# Designing a minibinder against a GAF and ANTAR domain-containing protein

The target is a GAF and ANTAR domain-containing protein from Actinomycetes. Its site combines an exposed β-strand edge with an adjoining, largely hydrophobic helix face.

Target sequence: MTPARSSRVVGRREGPCYDAIDREPVLVANELRHDQRWPRYVPRAVAQGVKAQMGLRLFIEQETLGGLNLYSTQTDTIDPHLQHLAELFATHAALALGKARRIEDLTTALQTRKVIGQALGIVMERYQLDEDRAFQFMVRVSSHTNVKLRDIAQELVDQANSPKKRRTDA

Starting binder, 65 residues: HKSRFKFKEKKSEDNSFKLLLLEEDENKEKIIMSITIFDEDKPEKSFKVLKKLFKRFIKELEKEQ

In silico complex, binder last:
Amino acid sequence: MTPARSSRVVGRREGPCYDAIDREPVLVANELRHDQRWPRYVPRAVAQGVKAQMGLRLFIEQETLGGLNLYSTQTDTIDPHLQHLAELFATHAALALGKARRIEDLTTALQTRKVIGQALGIVMERYQLDEDRAFQFMVRVSSHTNVKLRDIAQELVDQANSPKKRRTDA
Amino acid sequence: HKSRFKFKEKKSEDNSFKLLLLEEDENKEKIIMSITIFDEDKPEKSFKVLKKLFKRFIKELEKEQ
């Protein structure tokens, strides 16, 4: 027996797309008004004119990036040719999203190294410390405050770019 | 025969984002497709990529009609 993910099914996270994410990579719900799998979702979708729906998992290798829904408002079924096109689109979208996310991850990593290096220079100059001692200073502040090193560094850089910091009652 | 499609971007619960593809028909909007992206800090780039792919998908749909 698989335990239910109650935090995911509370409220708005139900429907063919979310079930495709959790259970099957492709899921088709024809004659949606008669489907009992999603008692909170179905009435809203039917009210918007949805008669059939297809949910697809967007994934690359072992990473799920999201989900895709395709809707039919004119027929009680999703045409098989349209199902094929949706699967092809989902494959291309997942690849493109995975590439874009990988580029963003690299950019974020470079920005983190940049901001830490900038903060090191500020600490070295401000407190007359060499690089090693300046780094240990920042690590110690991070540990004491339970704030990530990147965020400590970002605060230092932000202060240097905008040295005025006001705690005023408006 | 102009494009009758438009996009809407939405922030969903739990740090996820949606891109909706809508078809306009007689001043009425119908959602044709939606994509939900999970755990995305900066969705703007992902939306740009997805919109580009949606436009190619729409062209394929129009050719089959």

All structures and binding outcomes here are computed, and none has been checked by experiment.

The binder's third strand pairs with the target's strand from Leu65 to Tyr71, while its helix lies along the target's Leu85, Phe89, Ala93 and Leu97. Every replacement is made in the binder, starting from the best design so far.

## The paired strand and its surroundings

In simulations of the complex, the Asp14Tyr/Lys30Ser/Phe38Ser variant is predicted to bind less favorably than the starting design. The binder's Phe38 rests against the target's Tyr18, Ile21, Leu65 and Gly66. Serine still hydrogen-bonds to Leu65 but gives up that nonpolar contact, a plausible cost despite a new backbone bond from binder Ser30 to target Thr73.

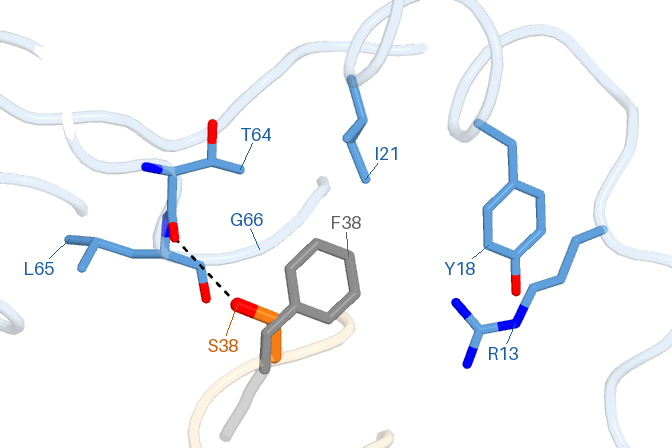
Phe38Ser near the target's Tyr18, Ile21, Leu65 and Gly66, with the old side chain gray, the new one orange and target residues blue. Here and below, any dashes link polar atoms that lie close in one sampled model; a bond that most other predictions lack is treated as absent in the text.

With Glu13Tyr/Lys30Asp, predicted binding appears diminished. Binder Asp30 gains hydrogen bonds to target Thr73, and position 13 makes no lasting contact before or after. Elsewhere, the binder's Ser34 and Glu64 lose hydrogen bonds to the target's Tyr71 and His81, which may outweigh the gain.

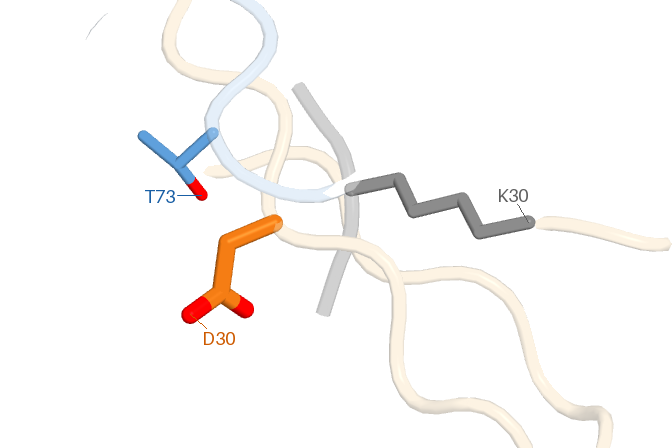
Lys30Asp beside target Thr73, with the old binder overlaid on the new pose.

The prediction for Lys18Met/Ser34Asn/Phe57Tyr is that binding goes down. Binder Tyr57 keeps phenylalanine's contacts with the target's Leu85 and Phe89 and adds a hydrogen bond to His92. However, binder Asn34 lacks serine's bond to target Tyr71, and the binder shifts. An added hydrogen bond need not improve the whole interface.

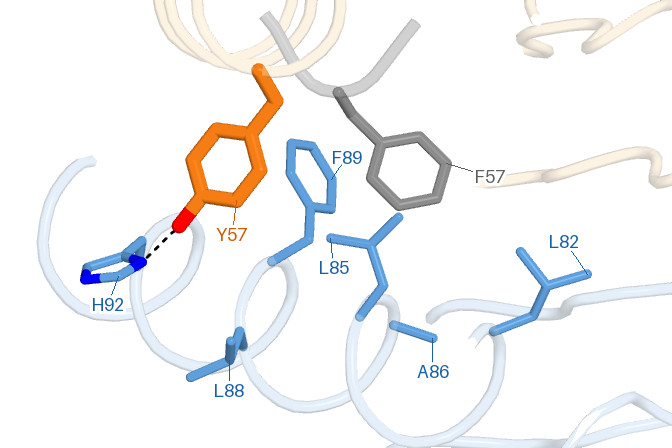
Phe57Tyr among the target's Leu85, Phe89 and His92.

The Thr36His/Ile37Val/Asp39Gln variant's predicted affinity is roughly maintained. Binder position 36 still pairs with target Gly67 through its backbone, a bond that needs no particular side chain. The smaller valine at 37 still reaches target Leu97, so little changes.

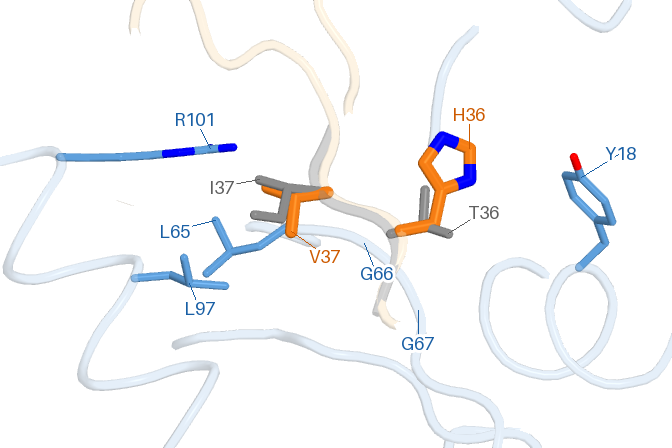
Thr36His and Ile37Val near the target's Tyr18, Gly67 and Leu97.

In the Ile32Arg/Phe38Leu variant, the modelled association is weaker than in the best design so far. The binder adopts a different pose: its Arg32 bonds to target Tyr18 in place of the backbone pairing with Tyr71, and its Leu38 has no stable contact. Disrupted strand pairing is a likely cause, but neither replacement can be blamed alone.

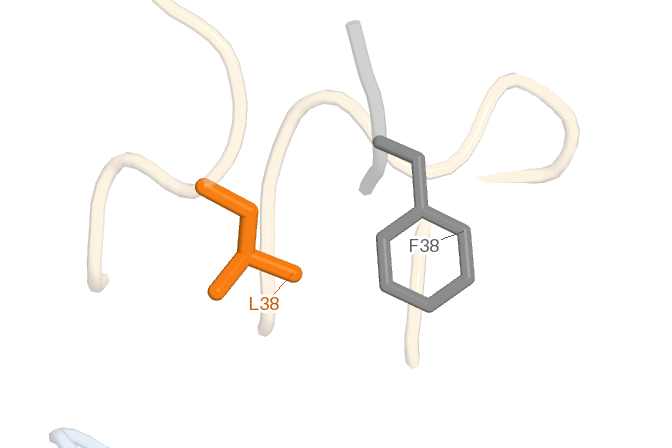
Phe38Leu, with the old binder overlaid on the new pose and no target residue close enough to draw.

## The helix and the hydrophobic face

Introducing Glu13Asp/Ser46Gly produces essentially no net change in predicted binding. Binder position 13 stays out of contact, and position 46 only grazes target Leu97 as either serine or glycine, so there seems little to lose.

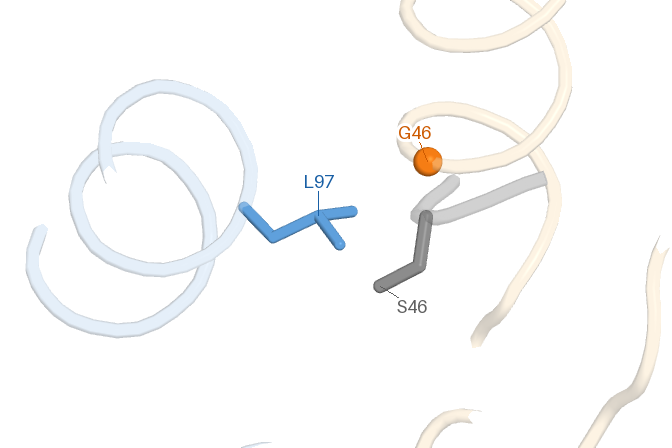
Ser46Gly beside target Leu97.

The Ile35Met/Lys42Asn/Phe57Leu variant is predicted to bind less favorably than the best design so far. Binder Met35 keeps isoleucine's contacts with the target's Leu68 and Phe89 and extends to Leu58. Leucine at 57, though, retains only target Phe89 and lets go of Leu85. The larger ring may cover this helix face better.

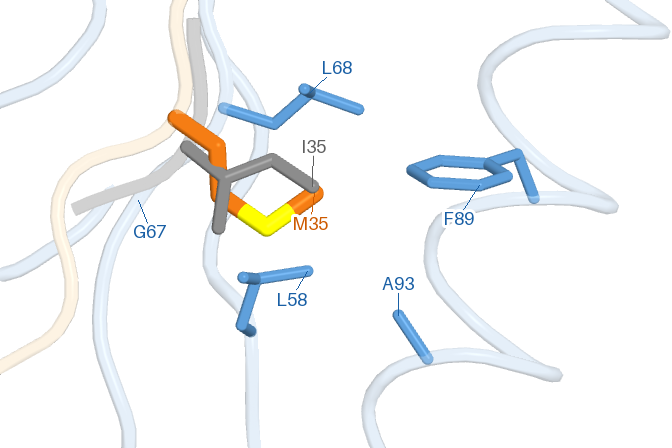
Ile35Met among the target's Leu58, Leu68 and Phe89.

In the presence of Ile35Tyr/Leu53Ala/Phe54Trp/Phe57Leu, computed binding appears reduced. Binder Tyr35 loses contact with target Phe89, and alanine at 53 hardly reaches Phe89 and Ala93, which leucine covered. Binder Trp54 picks up target Leu85 as Leu57 exchanges it for Leu88. The pose shifts and the salt bridge from binder Glu40 to target Arg101 breaks, suggesting that the redistributed bulk fits poorly.

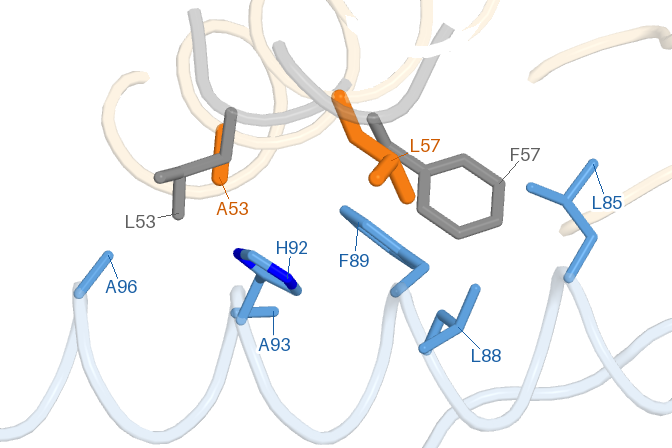
Phe57Leu and Leu53Ala near the target's Leu85, Leu88, Phe89 and Ala93, with the old binder overlaid on the new pose.

For Ile32Val/Thr36Ile/Glu44Asp/Phe54Met, predicted binding is sharply down. Binder positions 32 and 36 keep their backbone bonds, and Met54 touches target Phe89 as phenylalanine did. The binder shifts and again loses the salt bridge to target Arg101, but the local contacts do not explain so large a drop.

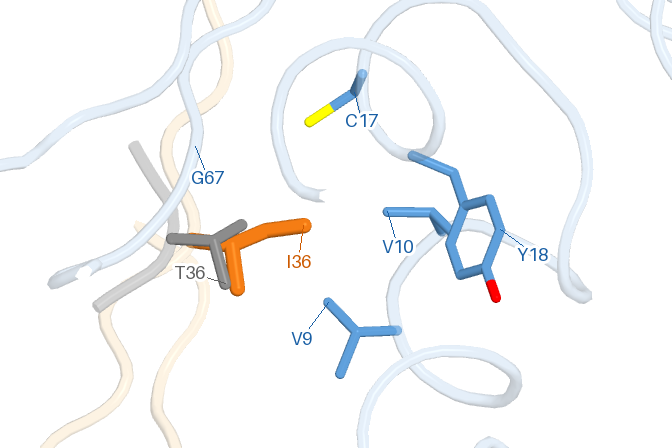
Thr36Ile near the target's Cys17, Tyr18 and Gly67.

The Lys18Gln/Ile32Val/Ile35Trp/Leu50Phe variant's predicted affinity falls steeply. No reliable placement emerges, so its contacts cannot be read. The binder's original Ile35 and Leu50 meet the target's Leu68, Phe89 and Leu97, and two larger aromatic rings may crowd that space.

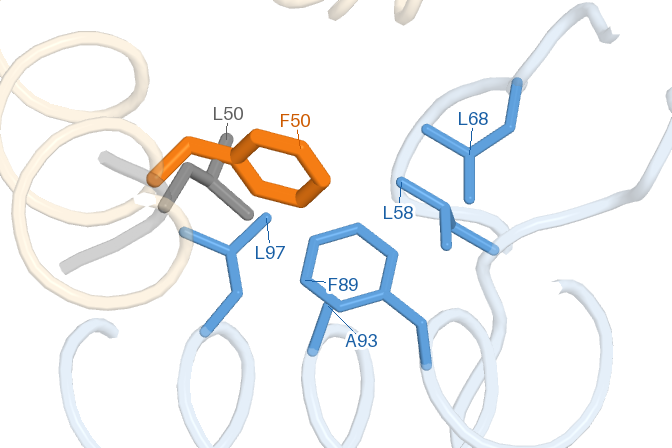
Leu50Phe with the target's Leu68, Phe89, Ala93 and Leu97.

## Across the sheet and helix

In the Lys10Glu/Ile32Val variant, the modelled association is stronger than in the starting design. Binder position 10 makes no persistent contact either way, and Val32 preserves the backbone pairing with target Tyr71. The binder's Ser34 gains a hydrogen bond to target Asn69 and its Leu50 reaches Ala93, while its Glu64 leaves His81. The benefit may be indirect, and both replacements are carried forward.

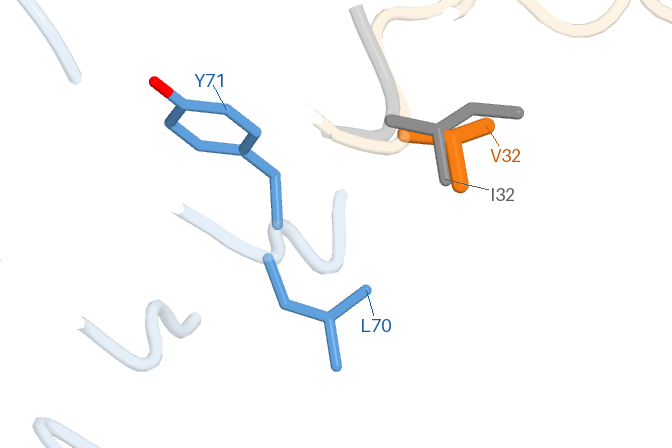
Ile32Val beside the target's Leu70 and Tyr71.

Added to this new best design, Thr36Ile/Lys42Asp/Leu53Ile leaves predicted binding about level. Binder Ile36 gains nonpolar contact with target Tyr18. Against that, binder Ile53 loses leucine's contact with target His92, and Asp42 brings a negative charge near target Glu104. These effects may cancel.

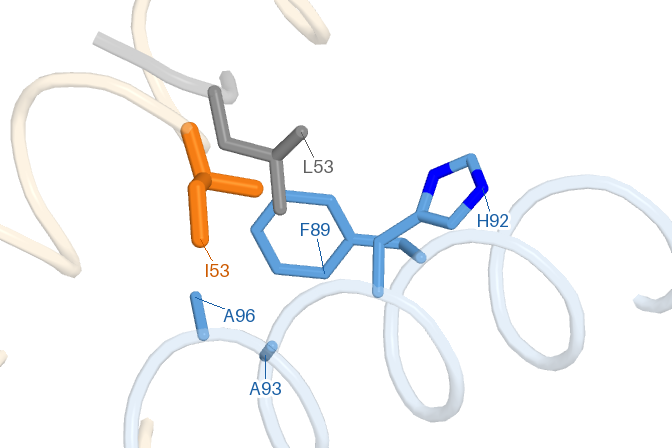
Leu53Ile near the target's Phe89, His92 and Ala93.

In simulations, Ser12Leu/Lys18Leu/Leu20Glu/Phe54Gly is predicted to bind more favorably than the best design so far. Binder Leu12 only brushes target Arg13, positions 18 and 20 make no lasting contact, and glycine at 54 nearly abandons target Phe89. Farther along the helix, the binder's Glu60 now meets target Leu85 and its Glu64 regains His81. The helix may settle differently, though no single replacement can be credited. All four are kept.

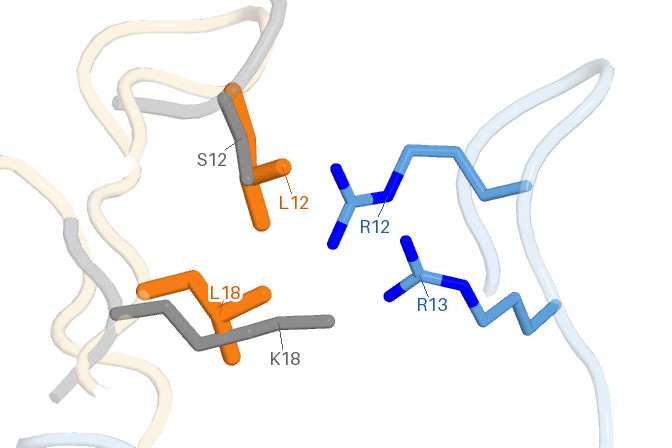
Ser12Leu and Lys18Leu, shown with the target's Arg12 and Arg13.

With Met33Ala/Thr36Ile/Phe38Leu, predicted binding appears enhanced. Alanine at binder position 33 gives up methionine's contacts with the target's Leu68 and Phe89. Binder Ile36 adds contact with the target's Cys17 and Tyr18, plausibly because it offers more nonpolar surface than threonine. Binder Leu38 retains Ile21, Leu65 and Gly66 on the target, so leucine can serve here despite its earlier showing alongside Arg32. All three are carried forward.

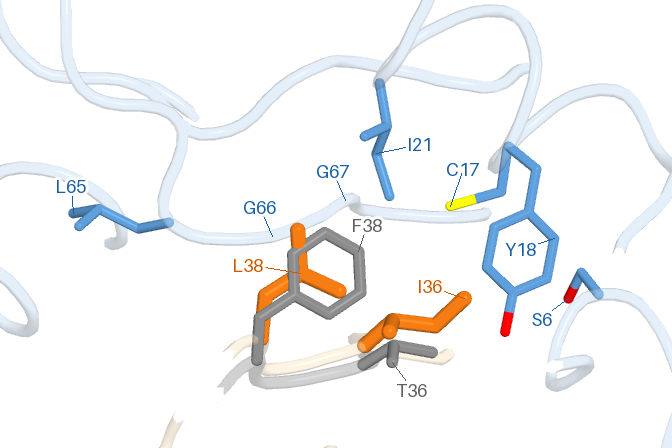
Phe38Leu and Thr36Ile near the target's Cys17, Tyr18, Ile21, Leu65 and Gly66.

The call for Glu13Tyr/Ala33Tyr is that computed binding stays about flat. Binder Tyr13 now reaches target Arg13, and Tyr33 lies against the target's Leu68, Leu70 and Phe89, where alanine made only glancing contacts. Binder Leu53 loses Phe89 and Lys45 loses target Ala100, so contact seems to be traded rather than added.

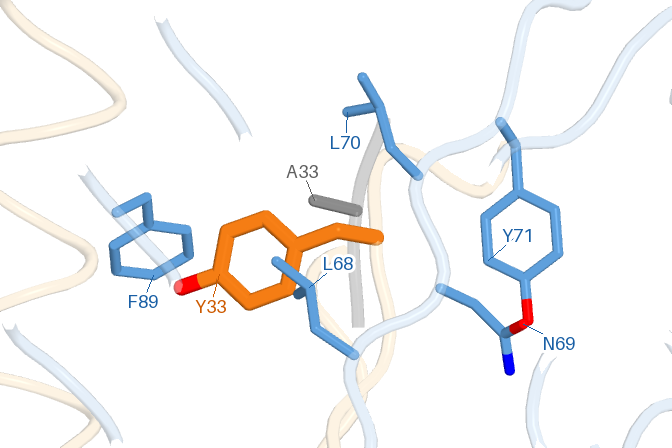
Ala33Tyr among the target's Leu68, Leu70 and Phe89.

The His1Ser/Gly54Met variant's predicted affinity holds roughly steady. Binder position 1 stays out of contact, while Met54 restores contact with target Phe89. The helix meanwhile loses contacts with the target's Leu85, Leu97 and Ala100, perhaps offsetting that gain.

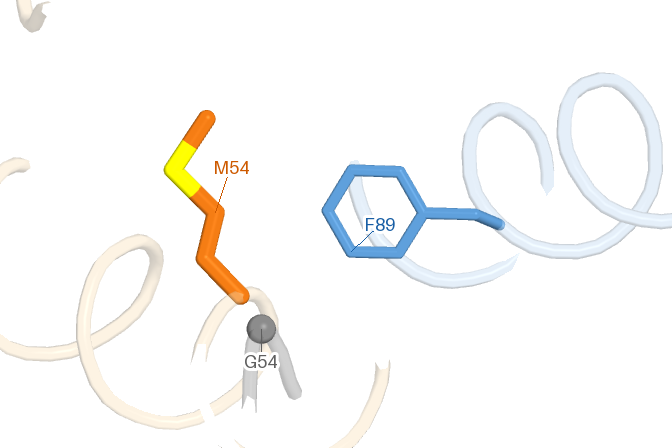
Gly54Met beside target Phe89.

## What this target wants

The best design overall combines Lys10Glu/Ile32Val, Ser12Leu/Lys18Leu/Leu20Glu/Phe54Gly and Met33Ala/Thr36Ile/Phe38Leu. It is predicted to bind far better than the start, with a confidently modelled interface.

Final binder: HKSRFKFKEEKLEDNSFLLELLEEDENKEKIVASIIILDEDKPEKSFKVLKKLGKRFIKELEKEQ

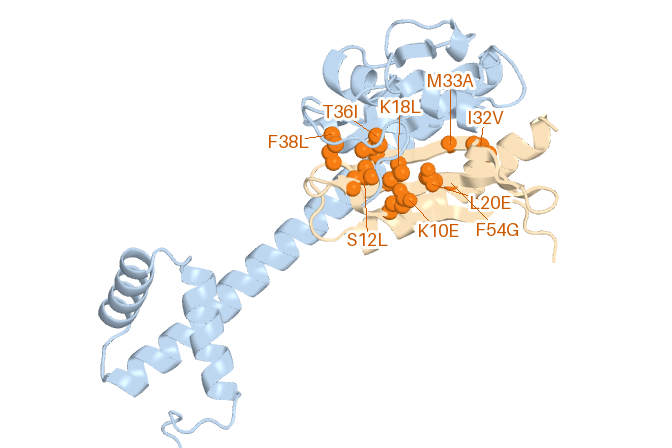
The final complex, with the target pale blue, the binder pale orange and side chains that differ from the start as orange spheres.

The predictions favor an intact paired strand, with binder positions 32, 34, 36 and 38 bonded to the backbone of the target's Tyr71, Asn69, Gly67 and Leu65. Valine or isoleucine suits 32, and serine at 34 adds side-chain hydrogen bonds. Isoleucine at 36 can cover target Tyr18, although it does not help in every combination, and leucine or phenylalanine at 38 covers Ile21.

Around target Phe89 and its helix, the favored binder residues are Ile35, Leu50, Leu53 and Phe57. Every variant altering 35 or 57 fares worse, though always with other replacements present. Positions 33 and 54 can be small, and enlarging them again brings no clear predicted gain. At the rim, the final binder's Glu40 and Lys42 complement the target's Arg101 and Glu104, and its Glu64 hydrogen-bonds to His81.

As inferences from combined replacements, the predictions argue against arginine at binder position 32, serine at 38, alanine at 53 and large aromatic rings at 35 or 50. They also argue against adding a local contact at the price of displacing the strand or helix.